Target, a DUF2789 domain-containing protein from Gammaproteobacteria: MEIHAHHPMQELFAQLGLNNSPAAIDRFIRTHQLRKEDGELYRAIFWTPAQAQLIKQAIDADSDWSESVDELDVLLRR

Starting binder, an antibody Fv: VH: QVQLVQSGAEVKKPGASVKVSCKAFGYTFTDYAIHWVRQAPGQGLEWVGWINRNSRVTRYAQKFQGRVTMTRDTSISTAYMELSRLRSDDTAVYYCARNDRRRGGVLESWGQGTMVTVSS VL: DIQMTQSPSSVSASVGDRVTIACQASQYIYNLLNWYQQRPGKAPQLLIYKANNLESGVPSRFSGSGSGTDFTLTINSLQPEDFATYYCQQYLGSSNTFGGGTKLEIK

The two are predicted to dock like this:
Amino acid sequence: MEIHAHHPMQELFAQLGLNNSPAAIDRFIRTHQLRKEDGELYRAIFWTPAQAQLIKQAIDADSDWSESVDELDVLLRR
Amino acid sequence: QVQLVQSGAEVKKPGASVKVSCKAFGYTFTDYAIHWVRQAPGQGLEWVGWINRNSRVTRYAQKFQGRVTMTRDTSISTAYMELSRLRSDDTAVYYCARNDRRRGGVLESWGQGTMVTVSS
Amino acid sequence: DIQMTQSPSSVSASVGDRVTIACQASQYIYNLLNWYQQRPGKAPQLLIYKANNLESGVPSRFSGSGSGTDFTLTINSLQPEDFATYYCQQYLGSSNTFGGGTKLEIK
Repeated sequence: MEIHAHHPMQELFAQLGLNNSPAAIDRFIRTHQLRKEDGELYRAIFWTPAQAQLIKQAIDADSDWSESVDELDVLLRR
Repeated sequence: QVQLVQSGAEVKKPGASVKVSCKAFGYTFTDYAIHWVRQAPGQGLEWVGWINRNSRVTRYAQKFQGRVTMTRDTSISTAYMELSRLRSDDTAVYYCARNDRRRGGVLESWGQGTMVTVSS
Repeated sequence: DIQMTQSPSSVSASVGDRVTIACQASQYIYNLLNWYQQRPGKAPQLLIYKANNLESGVPSRFSGSGSGTDFTLTINSLQPEDFATYYCQQYLGSSNTFGGGTKLEIK
């Protein structure tokens, strides 16, 4: 039986081409803050185009990645 | 406006299955995930699992893995939880709840609960 | 699995009192924690989300604080309608665990 994969935050960071150690993830969150009224996560200026595309596609497709992307969005907003 | 209306109470024997429904009103059903949470009499809240917004992705708590199936029918805005091989310690109120992950994983709207009693 | 230790399991208090309820996570969960109130015979209702954000319509006498592993719900100037059971919920990585609950009773 195939089990639907859950992609934790560390895997998401690796897919984005970012250092995925817990310390690096914490640092990313502290230094890349968004306000609640800022637009969609994929539109943040600190993404490369490839990163933005991955984020947008994960949410649009309601994919296995959508939970981790939503969690990152929550952590980045004050 | 947002409302989750659950099916009525069930009395089951050990070994049977139960399927609880949760009909959604007042919002676009496919925009939100649905969680299931249970509460045995006099006890705390226990997460059972969830089903994603618009895909067939589900996730179940380990203790229910292999006994629970969560589904939904978007044509009638209804989510279902089926629990099989029932035991007396499955006696509980089962709640469905709408999940807004964008606001920090909240369960902001809950159904009224469905009492499932498992007794010989 | 992430364990949530909620304390105390029950507390007796009077109207007007200040009550503090604690939750401790078995591992770091950032601020991914919500608080719920449950009155007897009713479904839980959201009070606080993301550790310290007050849900719309919840009185300002409720507040949440903490991050990482230690979290607190505070009720200032307890009112008669506040006698209920309170639960914390962590949701890191779509793992969901509730604390064991704190029953707040009238003294």

Binder residues are marked HC (heavy chain) or LC (light chain), and unmarked residues are the target's. Numbering is sequential along each chain. Nothing here is measured in a lab: every structure and outcome is a computer prediction.

The site is largely acidic. The heavy chain's CDR-H2 loop meets D62 and H6 in target loops and E67 in a helix, while CDR-H3 reaches D70. The light chain contacts D26, E71 and the hydrophobic I29, V74 and L75. Each step mutates the reference, the best design so far, beginning with the starting binder.

Q: Step 1 makes HC N52S and LC L32F. HC N52 hydrogen-bonds to D62, and LC L32 rests against E71 and L75. True or false: these mutations boost predicted affinity.

A: False; predicted affinity falls sharply. No reliable pose emerges, so the new contacts are unknown. Phenylalanine may crowd the space that leucine fills, though the two mutations are not tested separately.

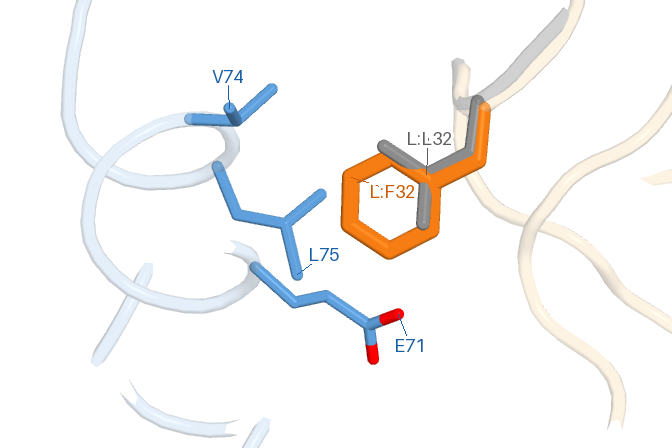
LC L32F overlaid on the reference pose near E71, V74 and L75, with the old side chain gray, the new one orange and target residues blue. Only one of the repeated predictions is pictured each time, with dashes for its possible hydrogen bonds; a bond that most other predictions lack is treated as absent in the text.

Q: Step 2 makes HC D100R and LC L92Y. HC D100 has no lasting target contact, and LC L92 grazes E71. How is this variant predicted to fare against the reference?

A: It fares far worse. The binder cannot be placed with confidence, leaving the cause unclear. Adding positive charge is apparently not enough by itself, even against an acidic site.

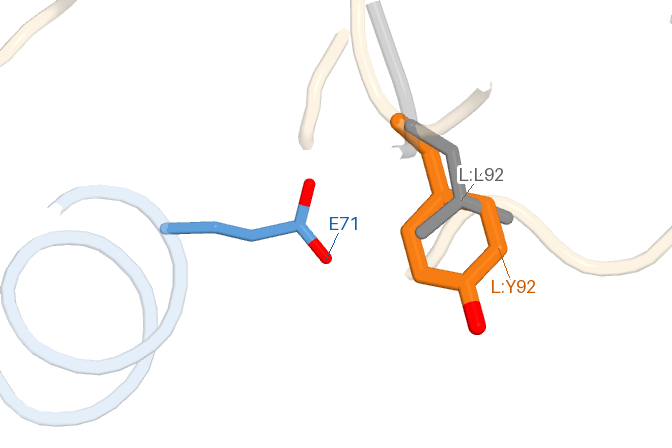
LC L92Y overlaid on the reference pose beside E71.

Q: Step 3 makes HC N54K and LC N52D. HC N54 hydrogen-bonds to D62 through its backbone, while LC N52 has no consistent contact. Does the variant retain less predicted affinity than the reference?

A: No, it is predicted to hold more, and both mutations enter the reference. HC K54 keeps the backbone bond, lies against D62 and adds a hydrogen bond to the D60 backbone, while HC V57 settles against D64. A long, positive side chain plausibly suits this acidic stretch. LC D52 still has no consistent contact, but an indirect contribution remains possible.

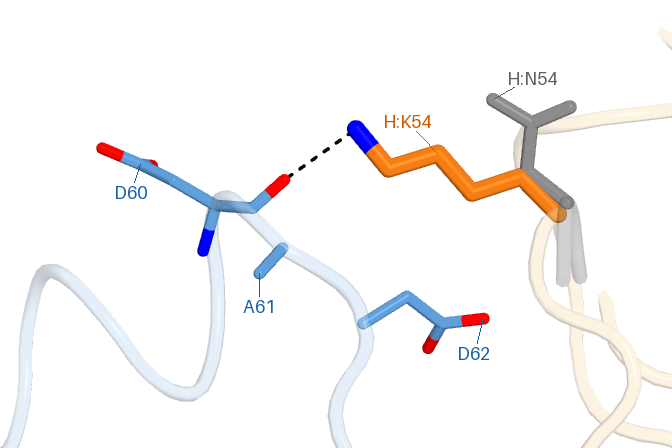
HC N54K beside D60, A61 and D62.

Q: Step 4 makes HC N52S and LC L92F. HC N52 now hydrogen-bonds to both D62 and S66, and LC L92 grazes E71. Does the pair strengthen or weaken the modelled complex?

A: It does neither appreciably, so the reference stays. In a shifted pose, HC S52 bonds only to D62, and LC F92 meets H6. HC R53 and HC S55 lose contacts with D62, which may be offset by gains such as a salt bridge from HC R101 to E40.

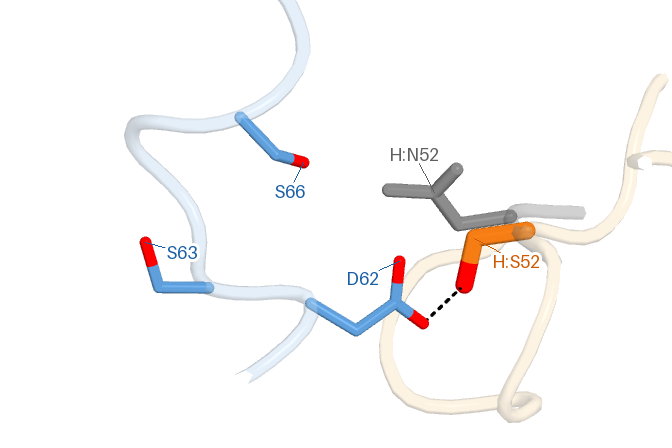
HC N52S near D62, S63 and S66.

Q: Step 5 makes HC R56G and LC S94G. HC R56 brushes E2 and H4, and LC S94 sits against H6. Is the variant predicted to improve on the reference?

A: No, it is a large setback, with no dependable pose. Glycine allows many backbone shapes, so the mutations may loosen one or both binding loops.

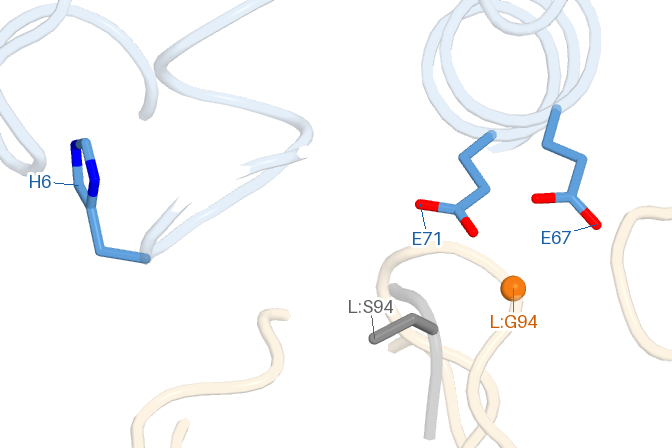
LC S94G near H6, E67 and E71.

Q: Step 6 pairs HC R56G with LC S95T. HC R56 only skims E2 and H4, and LC S95 has no regular target partner. Does this compromise predicted binding?

A: Yes, severely. Neither new residue holds the target, and HC R53 loses its hydrogen bonds to I59 and D62 while gaining a salt bridge to D70. Both variants with HC R56G fare badly, suggesting that this arginine matters through loop shape or charge despite its faint contacts.

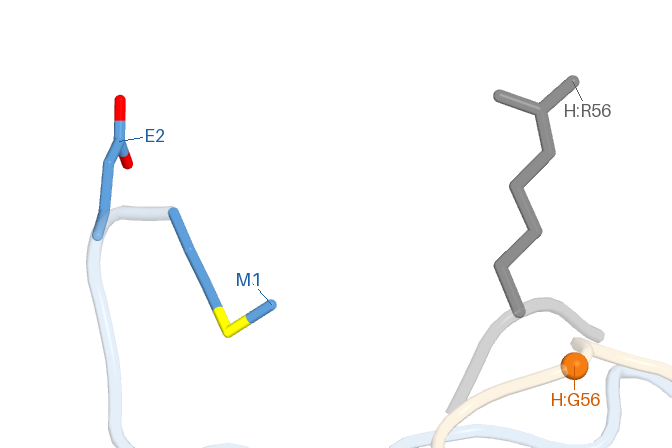
HC R56G near M1 and E2.

Q: Step 7 makes HC N52F and LC G93N. HC N52 bonds to D62 and S66, and the LC G93 backbone bonds to E71. True or false: the pair raises predicted affinity.

A: False; predicted affinity goes down. HC F52 lies against D62 and E67 without the hydrogen bonds, and HC R53 loses contacts with I59 and D62. LC N93 keeps the E71 bond and adds contacts with H6 and P8. A nonpolar ring probably suits these carboxylates poorly, though either mutation could be responsible.

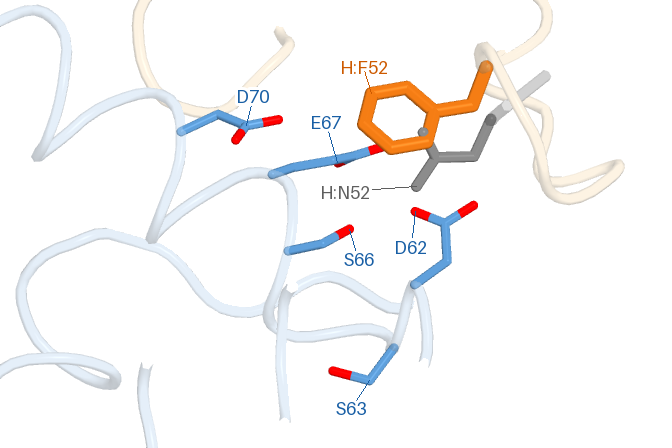
HC N52F among D62, S66 and E67.

Q: Step 8 makes HC R103N and LC G93L. HC R103 just reaches V74, and LC G93 hydrogen-bonds to E71 through its backbone. How does the variant fare in the prediction?

A: It fares far worse than the reference, and no trustworthy pose results. Leucine might disturb a loop shape that favors glycine, and losing a positive charge could also be costly.

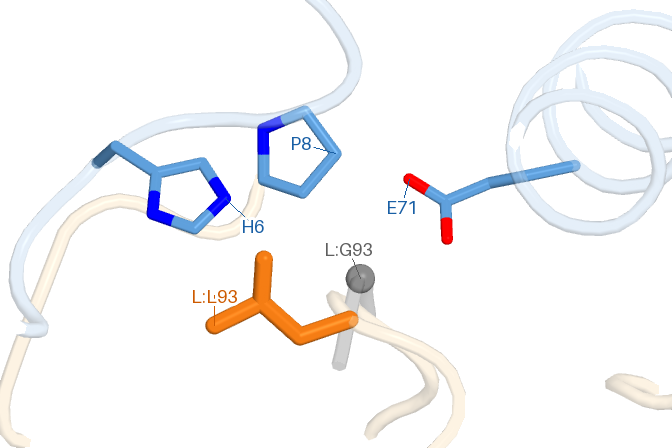
LC G93L near H6, P8 and E71.

Q: Step 9 makes HC R101K and LC Y30W. HC R101 lies along E67 and D70 and bonds to the E67 backbone. LC Y30 bonds to D26 and covers I29 and L75. Is the variant expected to retain less affinity?

A: Yes, it is expected to retain much less. The pose moves, HC K101 only grazes D70 and V74, and LC W30 lies against H7, M9, I25 and I29 without the D26 bond. These seemingly conservative mutations remove arginine's broad guanidinium group and tyrosine's hydroxyl, either of which may help fix the pose.

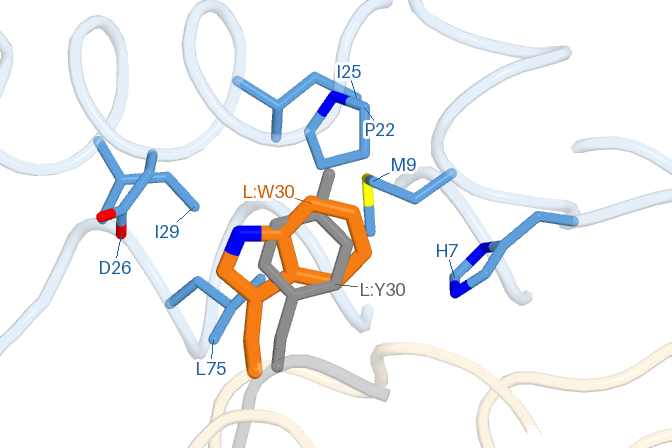
LC Y30W near H7, M9, D26 and I29, with the old binder overlaid on the new pose.

Q: Step 10 makes HC R103V and LC G93N. HC R103 brushes V74, and the LC G93 backbone bonds to E71. Do these mutations strengthen or weaken the predicted complex?

A: They weaken it greatly. HC V103 sits against V74, and LC N93 adds H6 and P8 while keeping E71, but HC R53 loses contacts with I59 and D62. The local gains apparently cannot make up for the lost charge or the disturbance elsewhere.

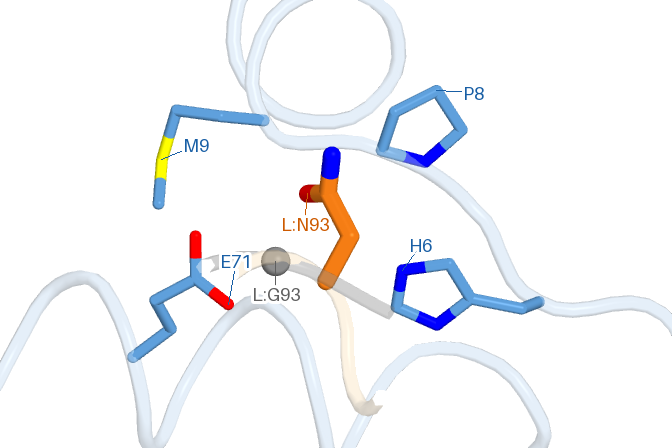
LC G93N near H6, P8, M9 and E71.

Q: Step 11 makes HC N52Q and LC Y91N. HC N52 bonds to D62 and S66, while LC Y91 skims E71. Is this a predicted improvement on the reference?

A: No, it falls far behind. HC Q52 keeps the S66 bond but touches D62 without bonding, and HC S55 loses its bond to the D62 backbone. LC N91 still skims E71. Glutamine may be too long for this network, or the missing tyrosine may have supported the binder's own loops.

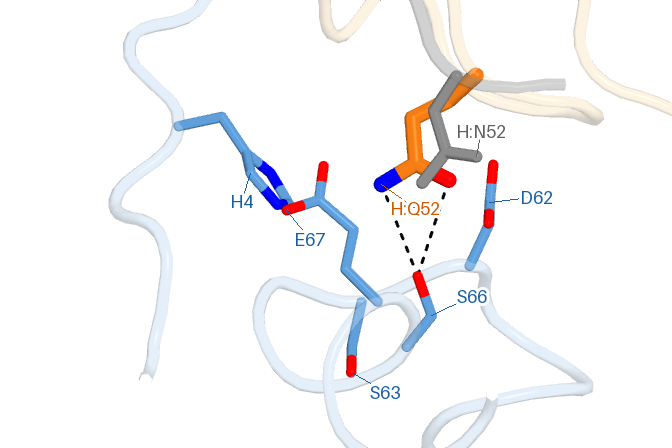
HC N52Q near D62, S66 and E67.

Q: Step 12 makes HC R102I and LC S94Y. HC R102 lightly touches D70 and V74, and LC S94 rests on H6. Does the pair compromise computed binding?

A: Yes, it does. HC I102 keeps only a faint contact with V74, and LC Y94 meets E67 instead of H6. Less positive charge near D70 or more bulk beside E67 could explain the decline.

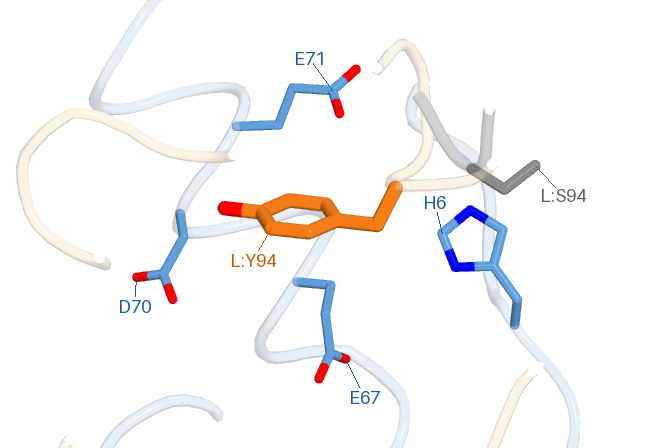
LC S94Y near H6, E67, D70 and E71.

Q: Step 13 makes HC R53Y and HC V57W. HC R53 forms a salt bridge with D62 and bonds to the I59 backbone, and HC V57 lies against H4 and D64. True or false: predicted affinity rises.

A: False; predicted affinity stays about level, and the reference is unchanged. HC Y53 only grazes I59 and D62. HC W57 keeps the valine's partners and bonds to the D62 backbone, while LC Y28 gains a bond to D26. These additions may balance the lost salt bridge.

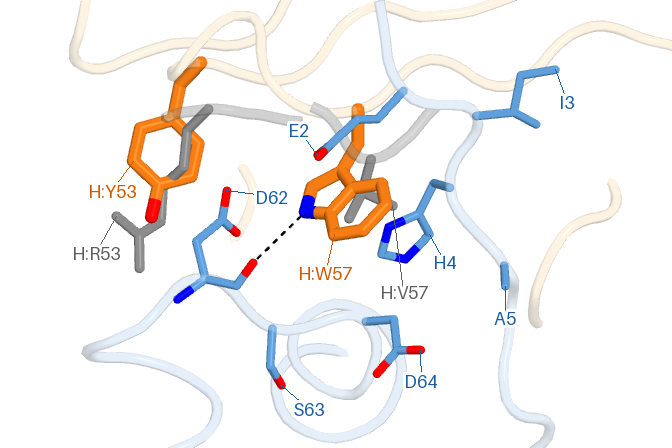
HC V57W and HC R53Y near H4, D62 and D64.

Q: Step 14 makes HC R53N and HC R59N. HC R53 holds I59 and D62, while HC R59 touches H6 and forms a salt bridge with E67. How is the variant expected to fare?

A: It fares worse than the reference. HC N53 has no lasting contact, and HC N59 keeps only H6. A new hydrogen bond from HC N52 to E67 probably cannot replace the lost charge pairing.

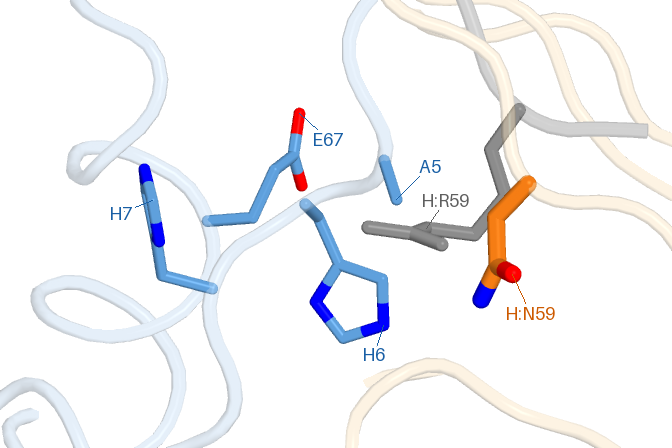
HC R59N near H6 and E67.

Q: Step 15 makes HC S55R and HC R103H. HC S55 hydrogen-bonds to D62 through both backbone and side chain, and HC R103 skims V74. Does the variant retain less modelled affinity?

A: Yes, modelled affinity is lower. HC R55 trades D62 for salt bridges with E2 and D64, and HC H103 has no stable contact. Serine's close fit may be worth more than the new bridges, although every variant replacing HC R103 has also declined.

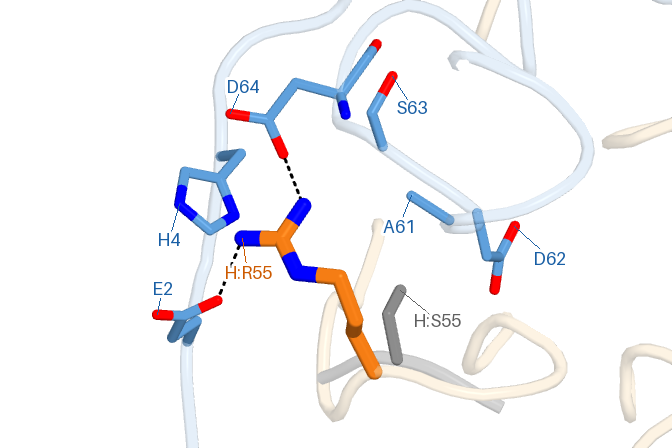
HC S55R near E2, D62 and D64.

Q: Step 16 makes HC V57Y and HC G104L. HC V57 rests against H4 and D64, and HC G104 just reaches V74. Does the pair strengthen or weaken the computed complex?

A: It weakens it sharply, leaving no reliable pose. Step 13 accommodates tryptophan at HC 57, so suspicion falls more on HC G104L, which may distort CDR-H3.

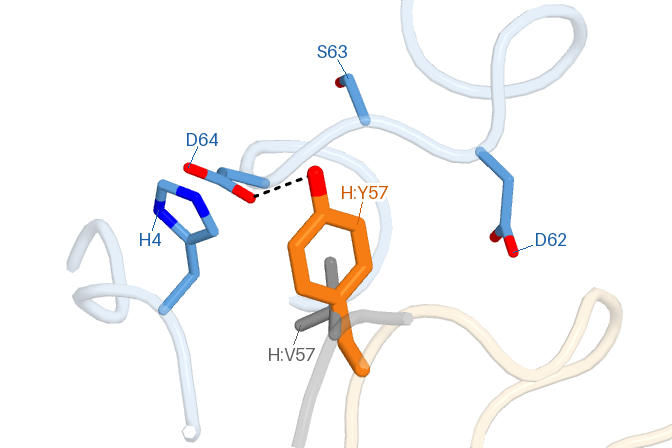
HC V57Y near H4, D62, S63 and D64.

Q: Step 17 makes HC R53G and HC V57A. HC R53 engages I59 and D62, and HC V57 touches H4 and D64. Is the variant predicted to be an improvement?

A: No, it is far worse. Neither small residue keeps a target contact, the binder changes position, and the bonds from HC N52 to S66 and HC K54 to D60 disappear. Trimming both side chains likely leaves CDR-H2 poorly seated.

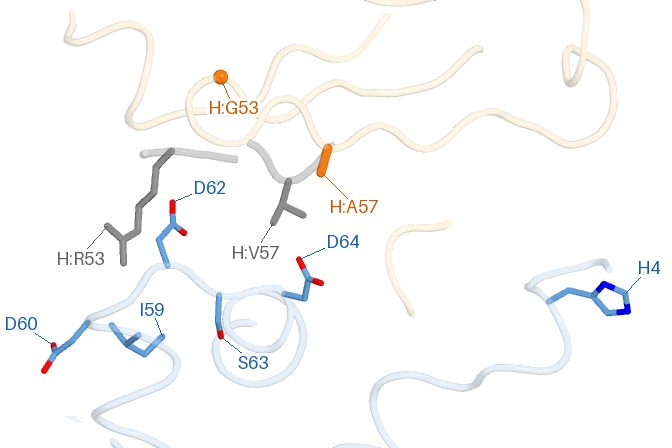
HC V57A and HC R53G near H4, I59, D62 and D64.

Q: Step 18 makes LC L92F and LC S94G. LC L92 grazes E71, and LC S94 sits against H6. Does this compromise predicted binding?

A: No, predicted binding improves, and both mutations enter the reference. LC F92 still grazes E71, and LC G94 brushes E67 and E71. HC R53 gains a salt bridge to D70 and loses its I59 bond, but that also happens in poorer variants, so the contacts do not explain the gain. CDR-L3 may simply take a better shape. Neither mutation gives an improvement with its earlier partner, and neither can be credited alone.

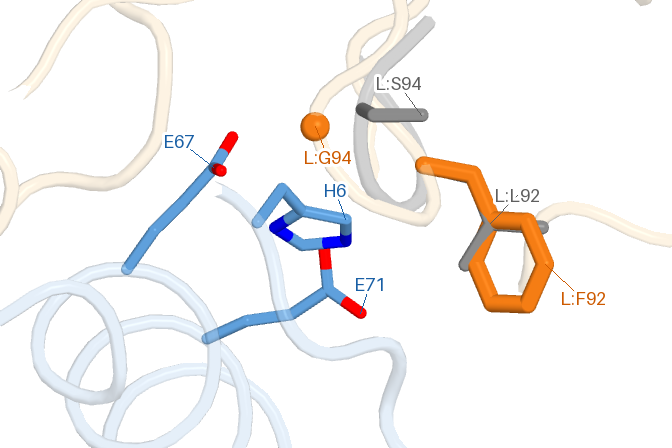
LC S94G and LC L92F near H6, E67 and E71.

The best design overall carries HC N54K, LC N52D, LC L92F and LC S94G. It is predicted to be far better than the starting binder, with a confidently modelled interface.

Final sequence: VH: QVQLVQSGAEVKKPGASVKVSCKAFGYTFTDYAIHWVRQAPGQGLEWVGWINRKSRVTRYAQKFQGRVTMTRDTSISTAYMELSRLRSDDTAVYYCARNDRRRGGVLESWGQGTMVTVSS VL: DIQMTQSPSSVSASVGDRVTIACQASQYIYNLLNWYQQRPGKAPQLLIYKADNLESGVPSRFSGSGSGTDFTLTINSLQPEDFATYYCQQYFGGSNTFGGGTKLEIK

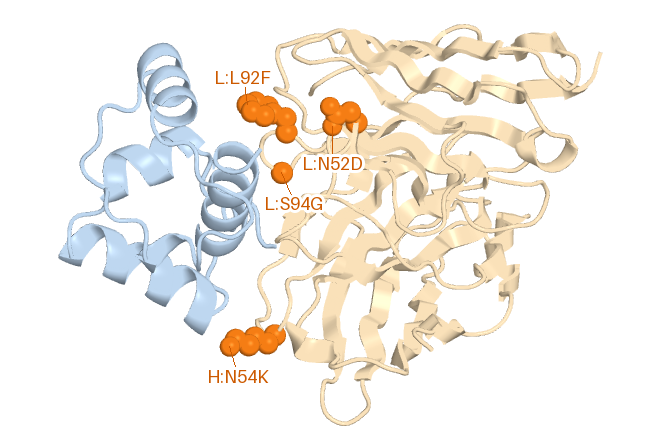
The whole final complex, with the target pale blue, the binder pale orange and side chains that differ from the start as orange spheres.

The predictions favor a close polar network around D62, with asparagine at HC 52, serine at HC 55 and lysine at HC 54 reaching the D60 backbone. They also favor well-placed positive charge, with HC R53 at D62 and D70, HC R59 at E67 and HC R101 at D70, although tyrosine at HC 53 is tolerated alongside tryptophan at HC 57. HC W50 adds a hydrogen bond to E67, and HC V57 provides a nonpolar side chain against S63 and D64.

On the light chain, the favored design uses LC Y30 to bond to D26 and cover I29 and L75, LC L32 to sit against E71 and L75, and LC K50 to bond to the V74 and R77 backbones. Near E71, it combines phenylalanine at LC 92 with glycines at LC 93 and LC 94.

Since all mutations come in pairs, the cautions are inferences. The predictions disfavor larger side chains at HC 52 or LC 93, glycine at HC 53 or HC 56, and removing the CDR-H3 arginines, even those with faint contacts. Variants that add contacts while loosening the network around D62 are predicted at best to break even.